An arginine on one strand of GldH, a gliding motility lipoprotein from Pedobacter, offers its charge to an antibody Fv, while aromatic and amide side chains line the surface nearby. All structures and binding effects here are computed rather than measured, and may be mistaken.

Target sequence: MEHQANRQANRILAILLVIMLGSCNDNNLADVNMSIPDNSWLYAKSVKTTVEIEDANANYSLSFKIRNTADYRYSNIFVIMRLKGDSLTKSTRYQFQLAKADGQWLGKGSGDLYSNSFPLLKKLRFPKIGKYEIEIEQNMRENPLLGISDIGLTLTKND

Starting design: VH: EVQLVESGGVVVQPGGSLRLSCAASGFTFSDYDMSWVRQAPGKGLEWVSLITSSGSNTYYADSVKGRFTISRDNSKNSLYLQMSSLRAEDTALYYCASVGYGKRPGGIYNMDVWGKGTTVTVSS VL: DIQMTQSPSSLSASVGDRVTITCQASQVIYNLLNWYQQKPGKAPKLLIYDATNLQTGVPSRFSGSGSGTDFTFTISSLQPEDIATYYCQQLPATPYTFGPGTKVDIK

Folding the sequences together gives this model.
Amino acid sequence: MEHQANRQANRILAILLVIMLGSCNDNNLADVNMSIPDNSWLYAKSVKTTVEIEDANANYSLSFKIRNTADYRYSNIFVIMRLKGDSLTKSTRYQFQLAKADGQWLGKGSGDLYSNSFPLLKKLRFPKIGKYEIEIEQNMRENPLLGISDIGLTLTKND
Amino acid sequence: EVQLVESGGVVVQPGGSLRLSCAASGFTFSDYDMSWVRQAPGKGLEWVSLITSSGSNTYYADSVKGRFTISRDNSKNSLYLQMSSLRAEDTALYYCASVGYGKRPGGIYNMDVWGKGTTVTVSS
Amino acid sequence: DIQMTQSPSSLSASVGDRVTITCQASQVIYNLLNWYQQKPGKAPKLLIYDATNLQTGVPSRFSGSGSGTDFTFTISSLQPEDIATYYCQQLPATPYTFGPGTKVDIK
């Protein structure tokens, strides 16, 4: 009797695993999250990933994710986004608000952490199929930059 | 006294090259990002280029990318713009300016300093 | 790249009038927008930073408001020395584009 139940449980588990693997969204080419040791973000500890572009006619959306603590000393943050491939080199310096002038945090609060997701590029096209590296580095005049607990990036195919 | 002084603007032929300089004094130059902004006669302000305080990163307007190179020498408190393949539409008054960033709470880490500009004329 | 527009392109007003200039960005720039005054023959001067904050030494008749994509610059009581062209500039992303400018004259 338990022999049949174990076979059915194994089949259900196998189906669930296939469903979970099959539910990996092919439109999400990257969803990178990186914890920052001691909430101290060094220039050298950029978030970096390599993505494979299989559709050069599609548009993509790139976003930067960041989580700050209440100890973060600034209302804003500068970052450098670098995008590099065989036929593409792009570098853009971004600035984002993390707090209002009165000190109120703009991010979604949970405990002592405030989360933001910032769009960087909404209609990004790649000139060719292939591999591309995406990097986001802090560009404040402080190194390490205190009060940053997590950084990340997402790349999603729009079409 | 905080000061930015541009130099090197002259009349130059199309296709020619020219190097602009900006001398900084009265502040810690190596703490500031620096920018070139130009203004064609009778026209508005056009952002041209930026270099970060260390000199490690540079950015350009599309209209000048590949033809202009921004650089700095922090030991000489100097900002430069190397211009090549000059066109008539590059004719302008060129300003150097500091670029600030915000520090909250308690202050602006920003210094609003512009030079008086140096005139570049691209003419046959 | 982020495109900036300004309205109106020019205006004339009397001394003491309230003057309003608008600036619009092609995408969200949060509050990261500066306003500059450029008098004829002079370098630009920063008046307002981060959309609403008055730069040190700037008269209180100047103010800024807005966030996101729509921004307003106001002179509460126009003075003769305010004859200038006024520019907005976005600061979230390179290239740090300027608006086309608004020329303010006295009637």

Numbering runs sequentially along each chain. Binder residues are marked heavy-chain or light-chain; all others are the target's. The arginine, Arg93, initially pairs with heavy-chain Asp33, while the light chain's CDR-L3 loop hydrogen-bonds to Arg93 and Gln95. Each round alters the incumbent, the best design so far.

## Round 1

Does changing heavy-chain Asp31 to Arg and heavy-chain Tyr109 to Phe hurt predicted binding?

Result: Yes, severely, and no reliable binding mode emerges. In CDR-H1, heavy-chain Asp31 grazes Arg141, so an arginine there may be repelled. Heavy-chain Tyr109, in CDR-H3, has no lasting target contact, though losing its hydroxyl could affect the loop.

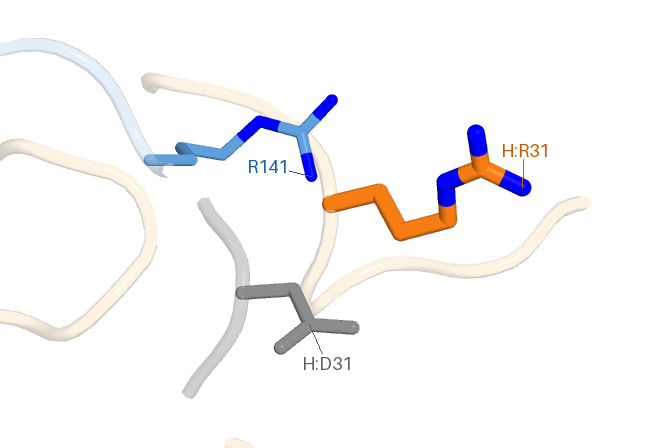
Heavy-chain Asp31 to Arg near Arg141, with the old side chain gray, the new one orange and target residues blue. In every panel, a dashed line is a polar contact in that particular model; only those that persist from model to model count as bonds in the text.

## Round 2

Are heavy-chain Asp33 to Trp and light-chain Pro92 to Thr expected to increase affinity?

Result: No; a large decrease is expected, with no dependable pose. Tryptophan cannot keep the salt bridge from CDR-H1 to Arg93. Light-chain Pro92, in CDR-L3, bonds backbone to backbone with Gln95, which threonine could also do, so the lost charge is the likelier cause.

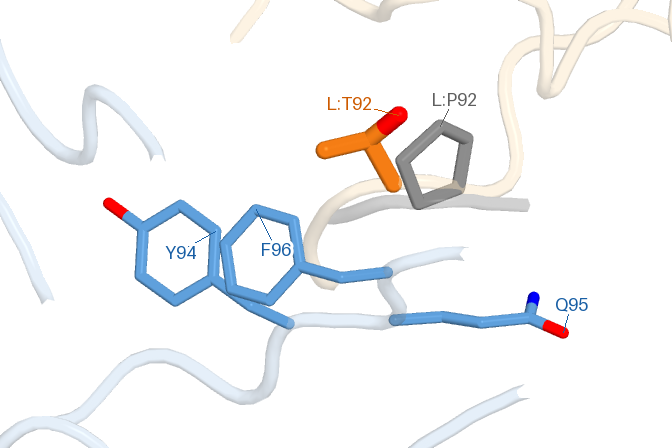
Light-chain Pro92 to Thr beside Tyr94, Gln95 and Phe96.

## Round 3

What is the predicted binding outcome of light-chain Asn31 to Tyr with light-chain Tyr96 to Val?

Result: Greatly impaired binding, with the complex left uncertain. Light-chain Asn31, in CDR-L1, hydrogen-bonds to Gln97, and light-chain Tyr96, in CDR-L3, brushes Phe78 and Arg93. A bulky ring may not fit the first site, and valine may leave a gap at the second.

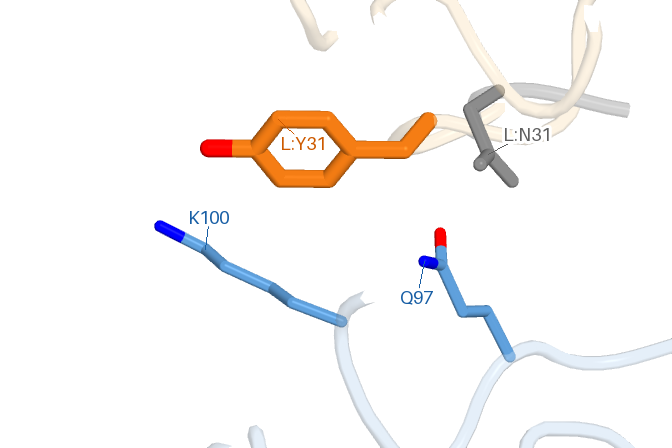
Light-chain Asn31 to Tyr near Gln97 and Lys100.

## Round 4

In predicted binding, do heavy-chain Asp33 to Asn and heavy-chain Tyr101 to Thr make an improvement or a regression?

Result: A large regression, without a trustworthy pose. Asparagine resembles aspartate but lacks the charge that attracts Arg93. Heavy-chain Tyr101, in CDR-H3, rests against Phe78, Met140 and Arg141, a surface probably too broad for threonine. Either loss could be responsible.

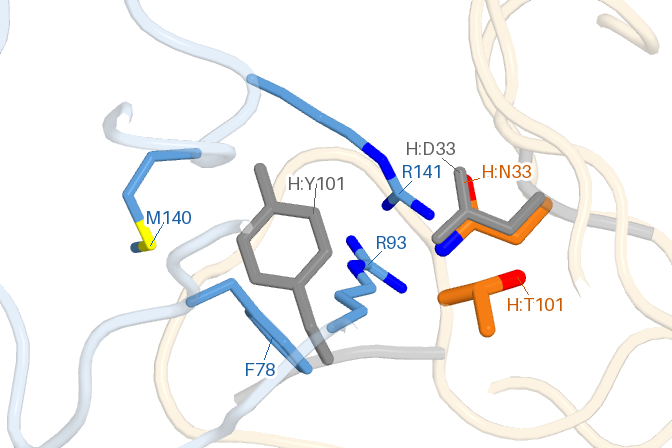
Heavy-chain Tyr101 to Thr and Asp33 to Asn, overlaid on the earlier pose, with Phe78, Arg93, Met140 and Arg141.

## Round 5

Would heavy-chain Val99 to Lys and heavy-chain Gly102 to Arg alter modelled binding?

Result: Yes, it is far weaker, and the binder's placement is unclear. Within CDR-H3, heavy-chain Val99 makes no regular target contact, and heavy-chain Gly102 skims Tyr74 and Asn76. Long, positive side chains may crowd the loop or disturb a turn that relies on glycine.

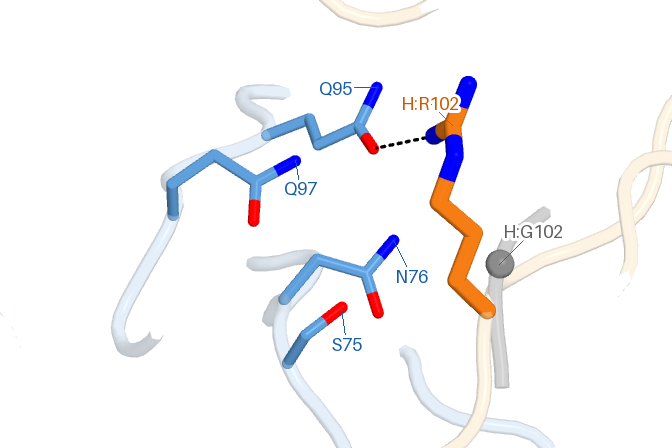
Heavy-chain Gly102 to Arg near Ser75, Asn76, Gln95 and Gln97.

## Round 6

Do heavy-chain Asp33 to Tyr and light-chain Thr94 to Trp hurt predicted binding?

Result: Yes, badly, and no convincing pose forms. Arg93 again loses its acidic partner. Light-chain Thr94, in CDR-L3, bonds to the Arg93 backbone through both backbone and side chain, and tryptophan has no hydroxyl to continue that arrangement. The starting design remains the incumbent.

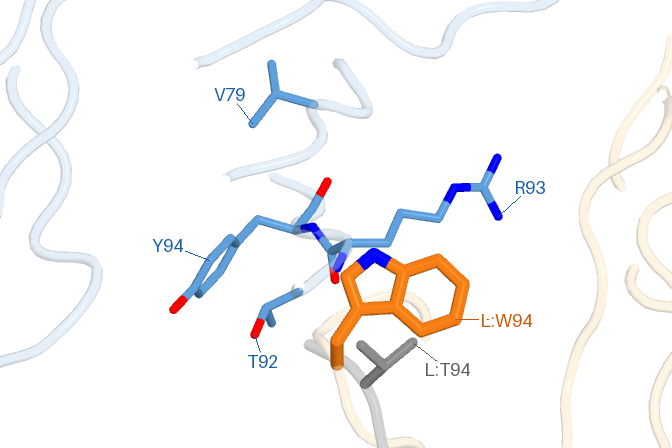
Light-chain Thr94 to Trp, overlaid on the earlier pose, with Val79, Thr92, Arg93 and Tyr94.

## Round 7

Are heavy-chain Asp33 to Glu and light-chain Leu32 to Phe expected to increase affinity?

Result: Yes, an increase is expected. Glutamate keeps the Arg93 salt bridge. In CDR-L1, phenylalanine retains leucine's contacts with Gln95, Phe96 and Gln97 and also reaches Asn76. The pose shifts, and light-chain Tyr96 gains a hydrogen bond to Arg93. Longer reach and a broader ring may both contribute, and both changes enter the incumbent.

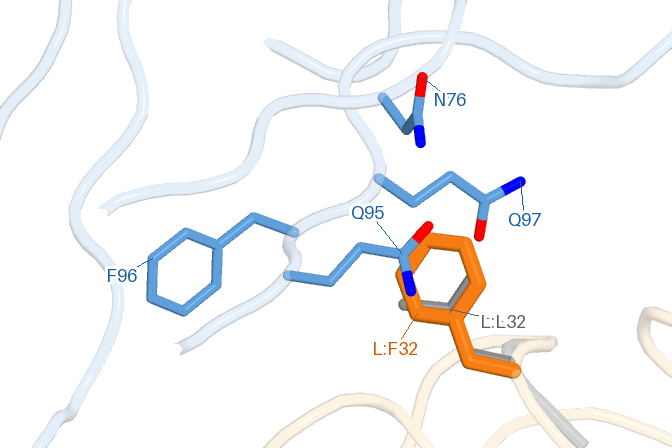
Light-chain Leu32 to Phe among Asn76, Gln95, Phe96 and Gln97.

## Round 8

How would you characterise predicted binding after heavy-chain Ile108 to Leu and light-chain Pro92 to Gln?

Result: Greatly improved. Glutamine preserves the backbone pairing with Gln95 and adds a side-chain hydrogen bond to that residue's backbone, which proline cannot supply. Heavy-chain position 108, in CDR-H3, has no lasting target contact before or after. The new bond is the likelier explanation, though it is not tested alone. Both changes are carried forward.

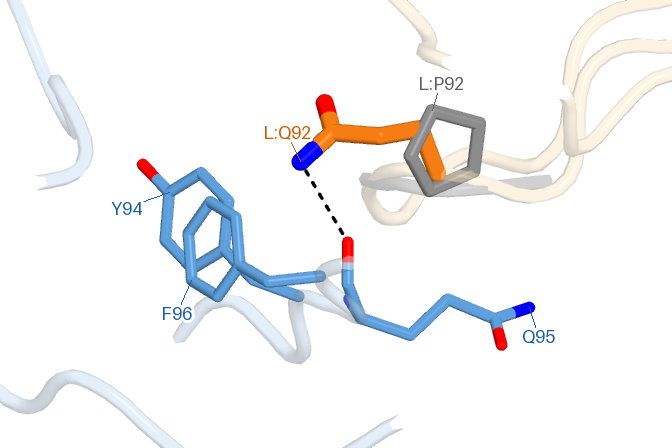
Light-chain Pro92 to Gln alongside Tyr94, Gln95 and Phe96.

## Round 9

Is the variant with heavy-chain Ser53 to Asn and light-chain Gln92 to Phe a predicted improvement or regression in binding?

Result: A steep regression, with no reliable pose. In the incumbent, heavy-chain Ser53 of CDR-H2 hydrogen-bonds to Arg141, and the larger asparagine may fit poorly. Phenylalanine cannot reproduce glutamine's side-chain bond to Gln95, and its bulk may disrupt the backbone pairing.

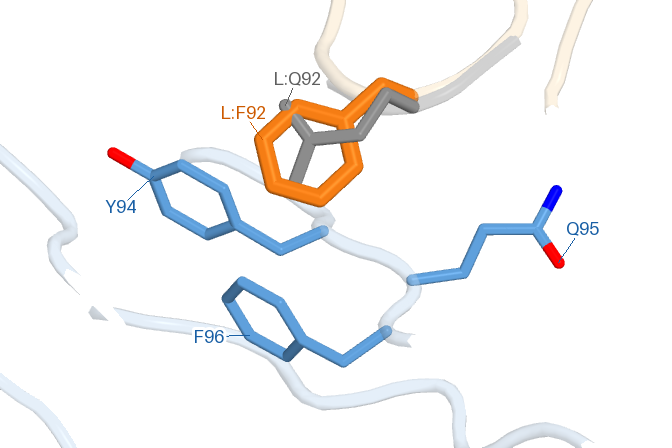
Light-chain Gln92 to Phe, overlaid on the earlier pose, with Tyr94, Gln95 and Phe96.

## Round 10

Would heavy-chain Leu50 to Lys and light-chain Phe32 to Leu leave the modelled binding any different?

Result: Yes, much weaker. Leucine now lies against only Gln95. Heavy-chain position 50, in CDR-H2, still grazes Arg93, but lysine brings a like charge that may repel it. Hydrogen bonds from heavy-chain Ser53 to Arg141 and light-chain Tyr96 to Arg93 disappear, although light-chain Asn31 regains its bond to Gln97.

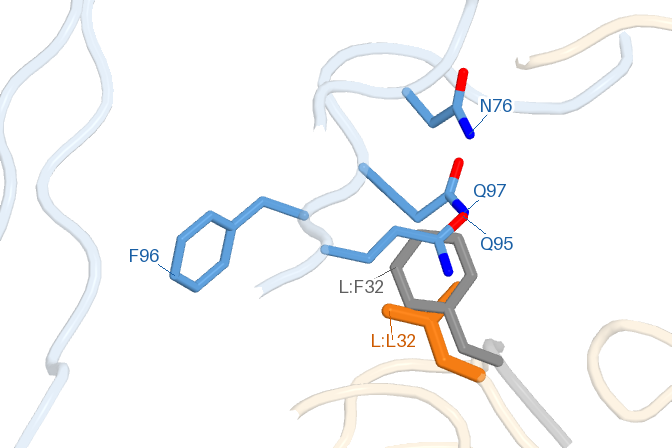
Light-chain Phe32 to Leu with Asn76, Gln95, Phe96 and Gln97.

## Round 11

Does pairing heavy-chain Asp31 to Ser with light-chain Gln92 to Leu hurt predicted binding?

Result: Yes, sharply, leaving the pose unresolved. Heavy-chain Asp31 bonds to Arg141 through its backbone in the incumbent, which serine could in principle preserve. Leucine is close to glutamine in size but has no amide, so suspicion falls on the lost side-chain bond to Gln95.

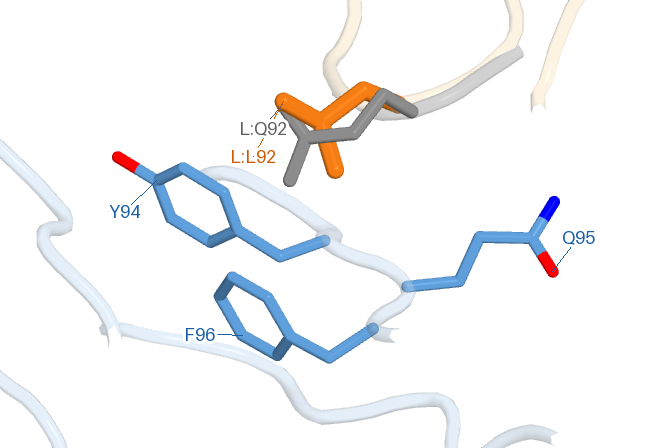
Light-chain Gln92 to Leu, overlaid on the earlier pose, with Tyr94, Gln95 and Phe96.

## Round 12

Are heavy-chain Arg104 to Thr and heavy-chain Pro105 to Val expected to raise affinity?

Result: No; essentially no difference is expected, and the incumbent stays. In CDR-H3, threonine gives up arginine's glancing contacts with Tyr74, Asn76 and Gln95. Valine settles against Arg141, whereas proline rests on Tyr74. This stretch seems able to trade one contact for another.

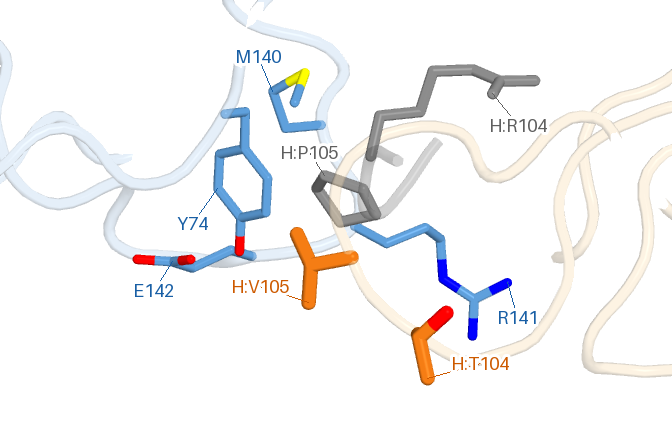
Heavy-chain Arg104 to Thr and Pro105 to Val, with the old binder overlaid on the new pose, near Tyr74, Met140, Arg141 and Glu142.

## Round 13

What binding outcome is predicted for light-chain Asn31 to Asp with light-chain Phe32 to Ser?

Result: Severely impaired binding. Aspartate loses asparagine's now faint contact with Gln97, and serine only skims Gln95 and Gln97, probably leaving the ring's space unfilled. The hydrogen bonds to Arg141 vanish, as does that from light-chain Tyr96 to Arg93. New contacts, heavy-chain Asn57 with Ile80 and heavy-chain Lys103 with Asn76, do not compensate.

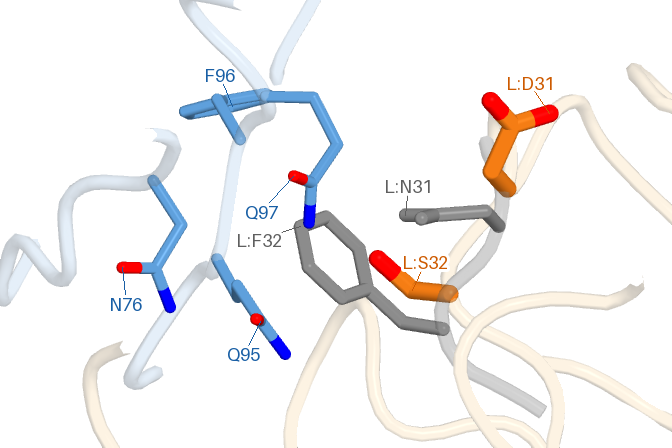
Light-chain Phe32 to Ser and Asn31 to Asp near Asn76, Gln95, Phe96 and Gln97.

## Round 14

For predicted binding, are heavy-chain Asp31 to Gln and heavy-chain Gly106 to Glu an improvement or a regression?

Result: Neither; the variant performs on par and is not kept. Glutamine only brushes Arg141, and the bonds to it from heavy-chain positions 31 and 53 are lost, suggesting that they are dispensable. Heavy-chain position 106, in CDR-H3, makes no regular target contact either way.

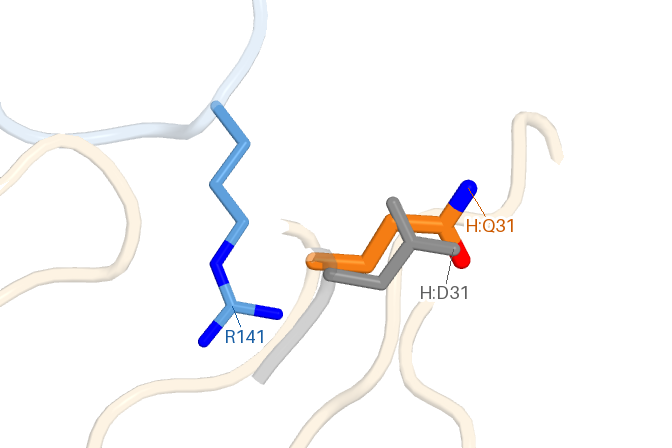
Heavy-chain Asp31 to Gln beside Arg141.

## Round 15

Would light-chain Tyr30 to Arg and light-chain Asn31 to Arg make the modelled binding any different?

Result: Yes, far weaker, and in a different pose. Light-chain Tyr30, in CDR-L1, lies against Phe96, Gln97 and Phe118. Its replacement meets Tyr94 instead, while the neighbouring arginine loses touch with Gln97. This largely aromatic patch probably suits a ring better than adjacent positive charges.

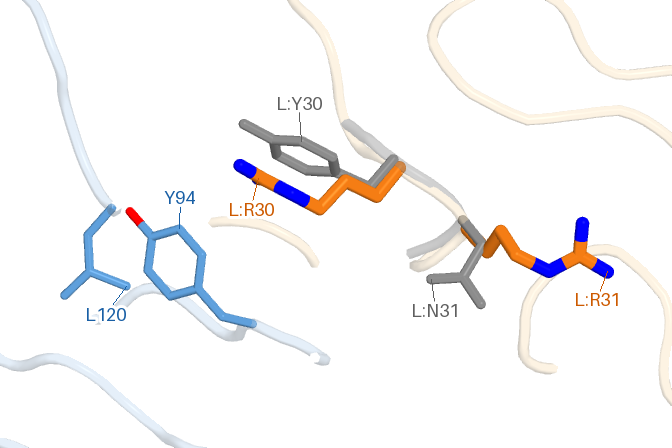
Light-chain Tyr30 to Arg and Asn31 to Arg, with the old binder overlaid on the new pose, near Tyr94 and Leu120.

## Round 16

Do light-chain Phe32 to Met and light-chain Gln92 to Thr hurt predicted binding?

Result: Yes, they weaken it. Methionine covers Gln95, Phe96 and Gln97 but misses Asn76. Threonine keeps the backbone pairing with Gln95 but not the side-chain bond, perhaps being too short. Light-chain Asn31 sits closer against Gln97 without making up the difference.

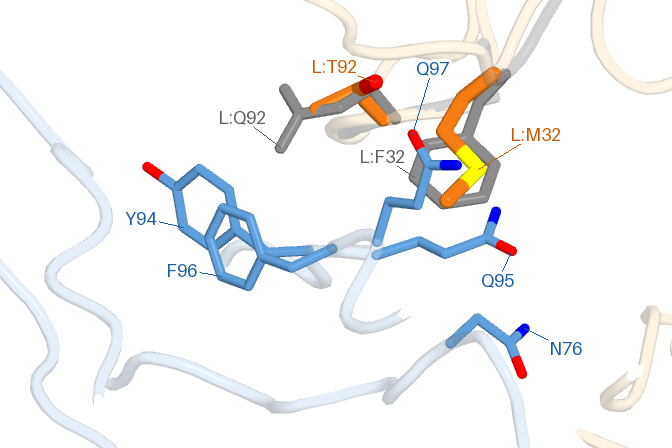
Light-chain Phe32 to Met and Gln92 to Thr with Asn76, Tyr94, Gln95, Phe96 and Gln97.

## Round 17

Are light-chain Phe32 to Ala and light-chain Leu91 to Phe expected to increase affinity?

Result: No; a decrease is expected. Alanine contacts only Gln95. At light-chain position 91, in CDR-L3, the backbone bond to Gln95 gives way to ring contacts with Phe78 and Gln95. Heavy-chain Ser53 loses its Arg141 bond, while heavy-chain Asn57 meets Ile80, light-chain Asn31 presses on Gln97 and light-chain Gln92 adds a bond to Gln95. These gains apparently cannot offset the losses.

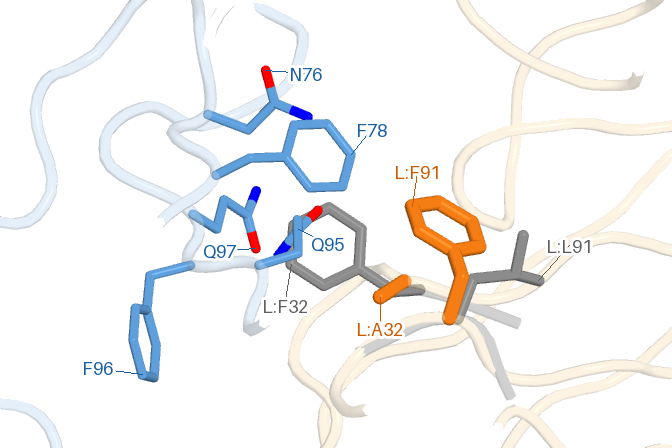
Light-chain Phe32 to Ala and Leu91 to Phe with Asn76, Phe78, Gln95, Phe96 and Gln97.

## What the target wants

The best design comes from round 8, combining heavy-chain Asp33 to Glu and Ile108 to Leu with light-chain Leu32 to Phe and Pro92 to Gln. It is predicted to bind far better than the start, with a confidently modelled interface.

Final design: VH: EVQLVESGGVVVQPGGSLRLSCAASGFTFSDYEMSWVRQAPGKGLEWVSLITSSGSNTYYADSVKGRFTISRDNSKNSLYLQMSSLRAEDTALYYCASVGYGKRPGGLYNMDVWGKGTTVTVSS VL: DIQMTQSPSSLSASVGDRVTITCQASQVIYNFLNWYQQKPGKAPKLLIYDATNLQTGVPSRFSGSGSGTDFTFTISSLQPEDIATYYCQQLQATPYTFGPGTKVDIK

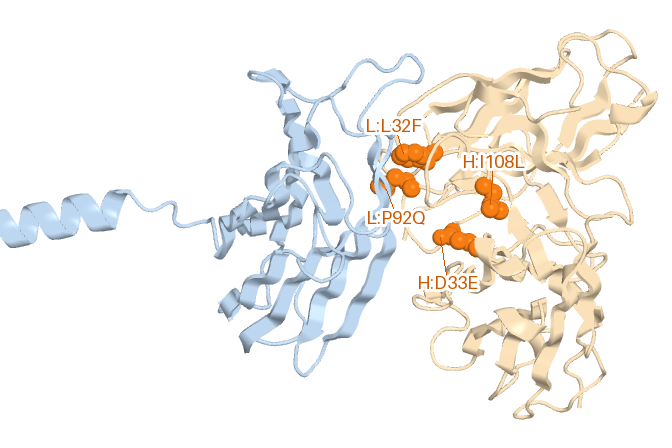
The whole final complex, with the target pale blue, the binder pale orange and side chains that differ from the start as orange spheres.

Because changes come in pairs, each position's role is an inference. The predictions favor an interface built on the strand from Arg93 to Gln97. Arg93 calls for an acid at heavy-chain position 33, glutamate in the best design, supported by heavy-chain Tyr59 and a hydrogen bond from light-chain Tyr96. Light-chain positions 91, 92 and 94 supply backbone hydrogen bonds, with glutamine at 92 and threonine at 94 adding side-chain bonds to the target's backbone.

Aromatic rings are favored at light-chain position 30, against Phe96 and Phe118, and at light-chain position 32, spanning Asn76 and Gln95 to Gln97. Heavy-chain positions 104 to 106 and the bonds to Arg141 look more forgiving.

The predictions argue against neutralising heavy-chain position 33, shrinking light-chain Phe32, replacing light-chain Gln92 with a hydrophobic or short side chain, and adding positive charge near Arg93, Arg141 or the aromatic patch.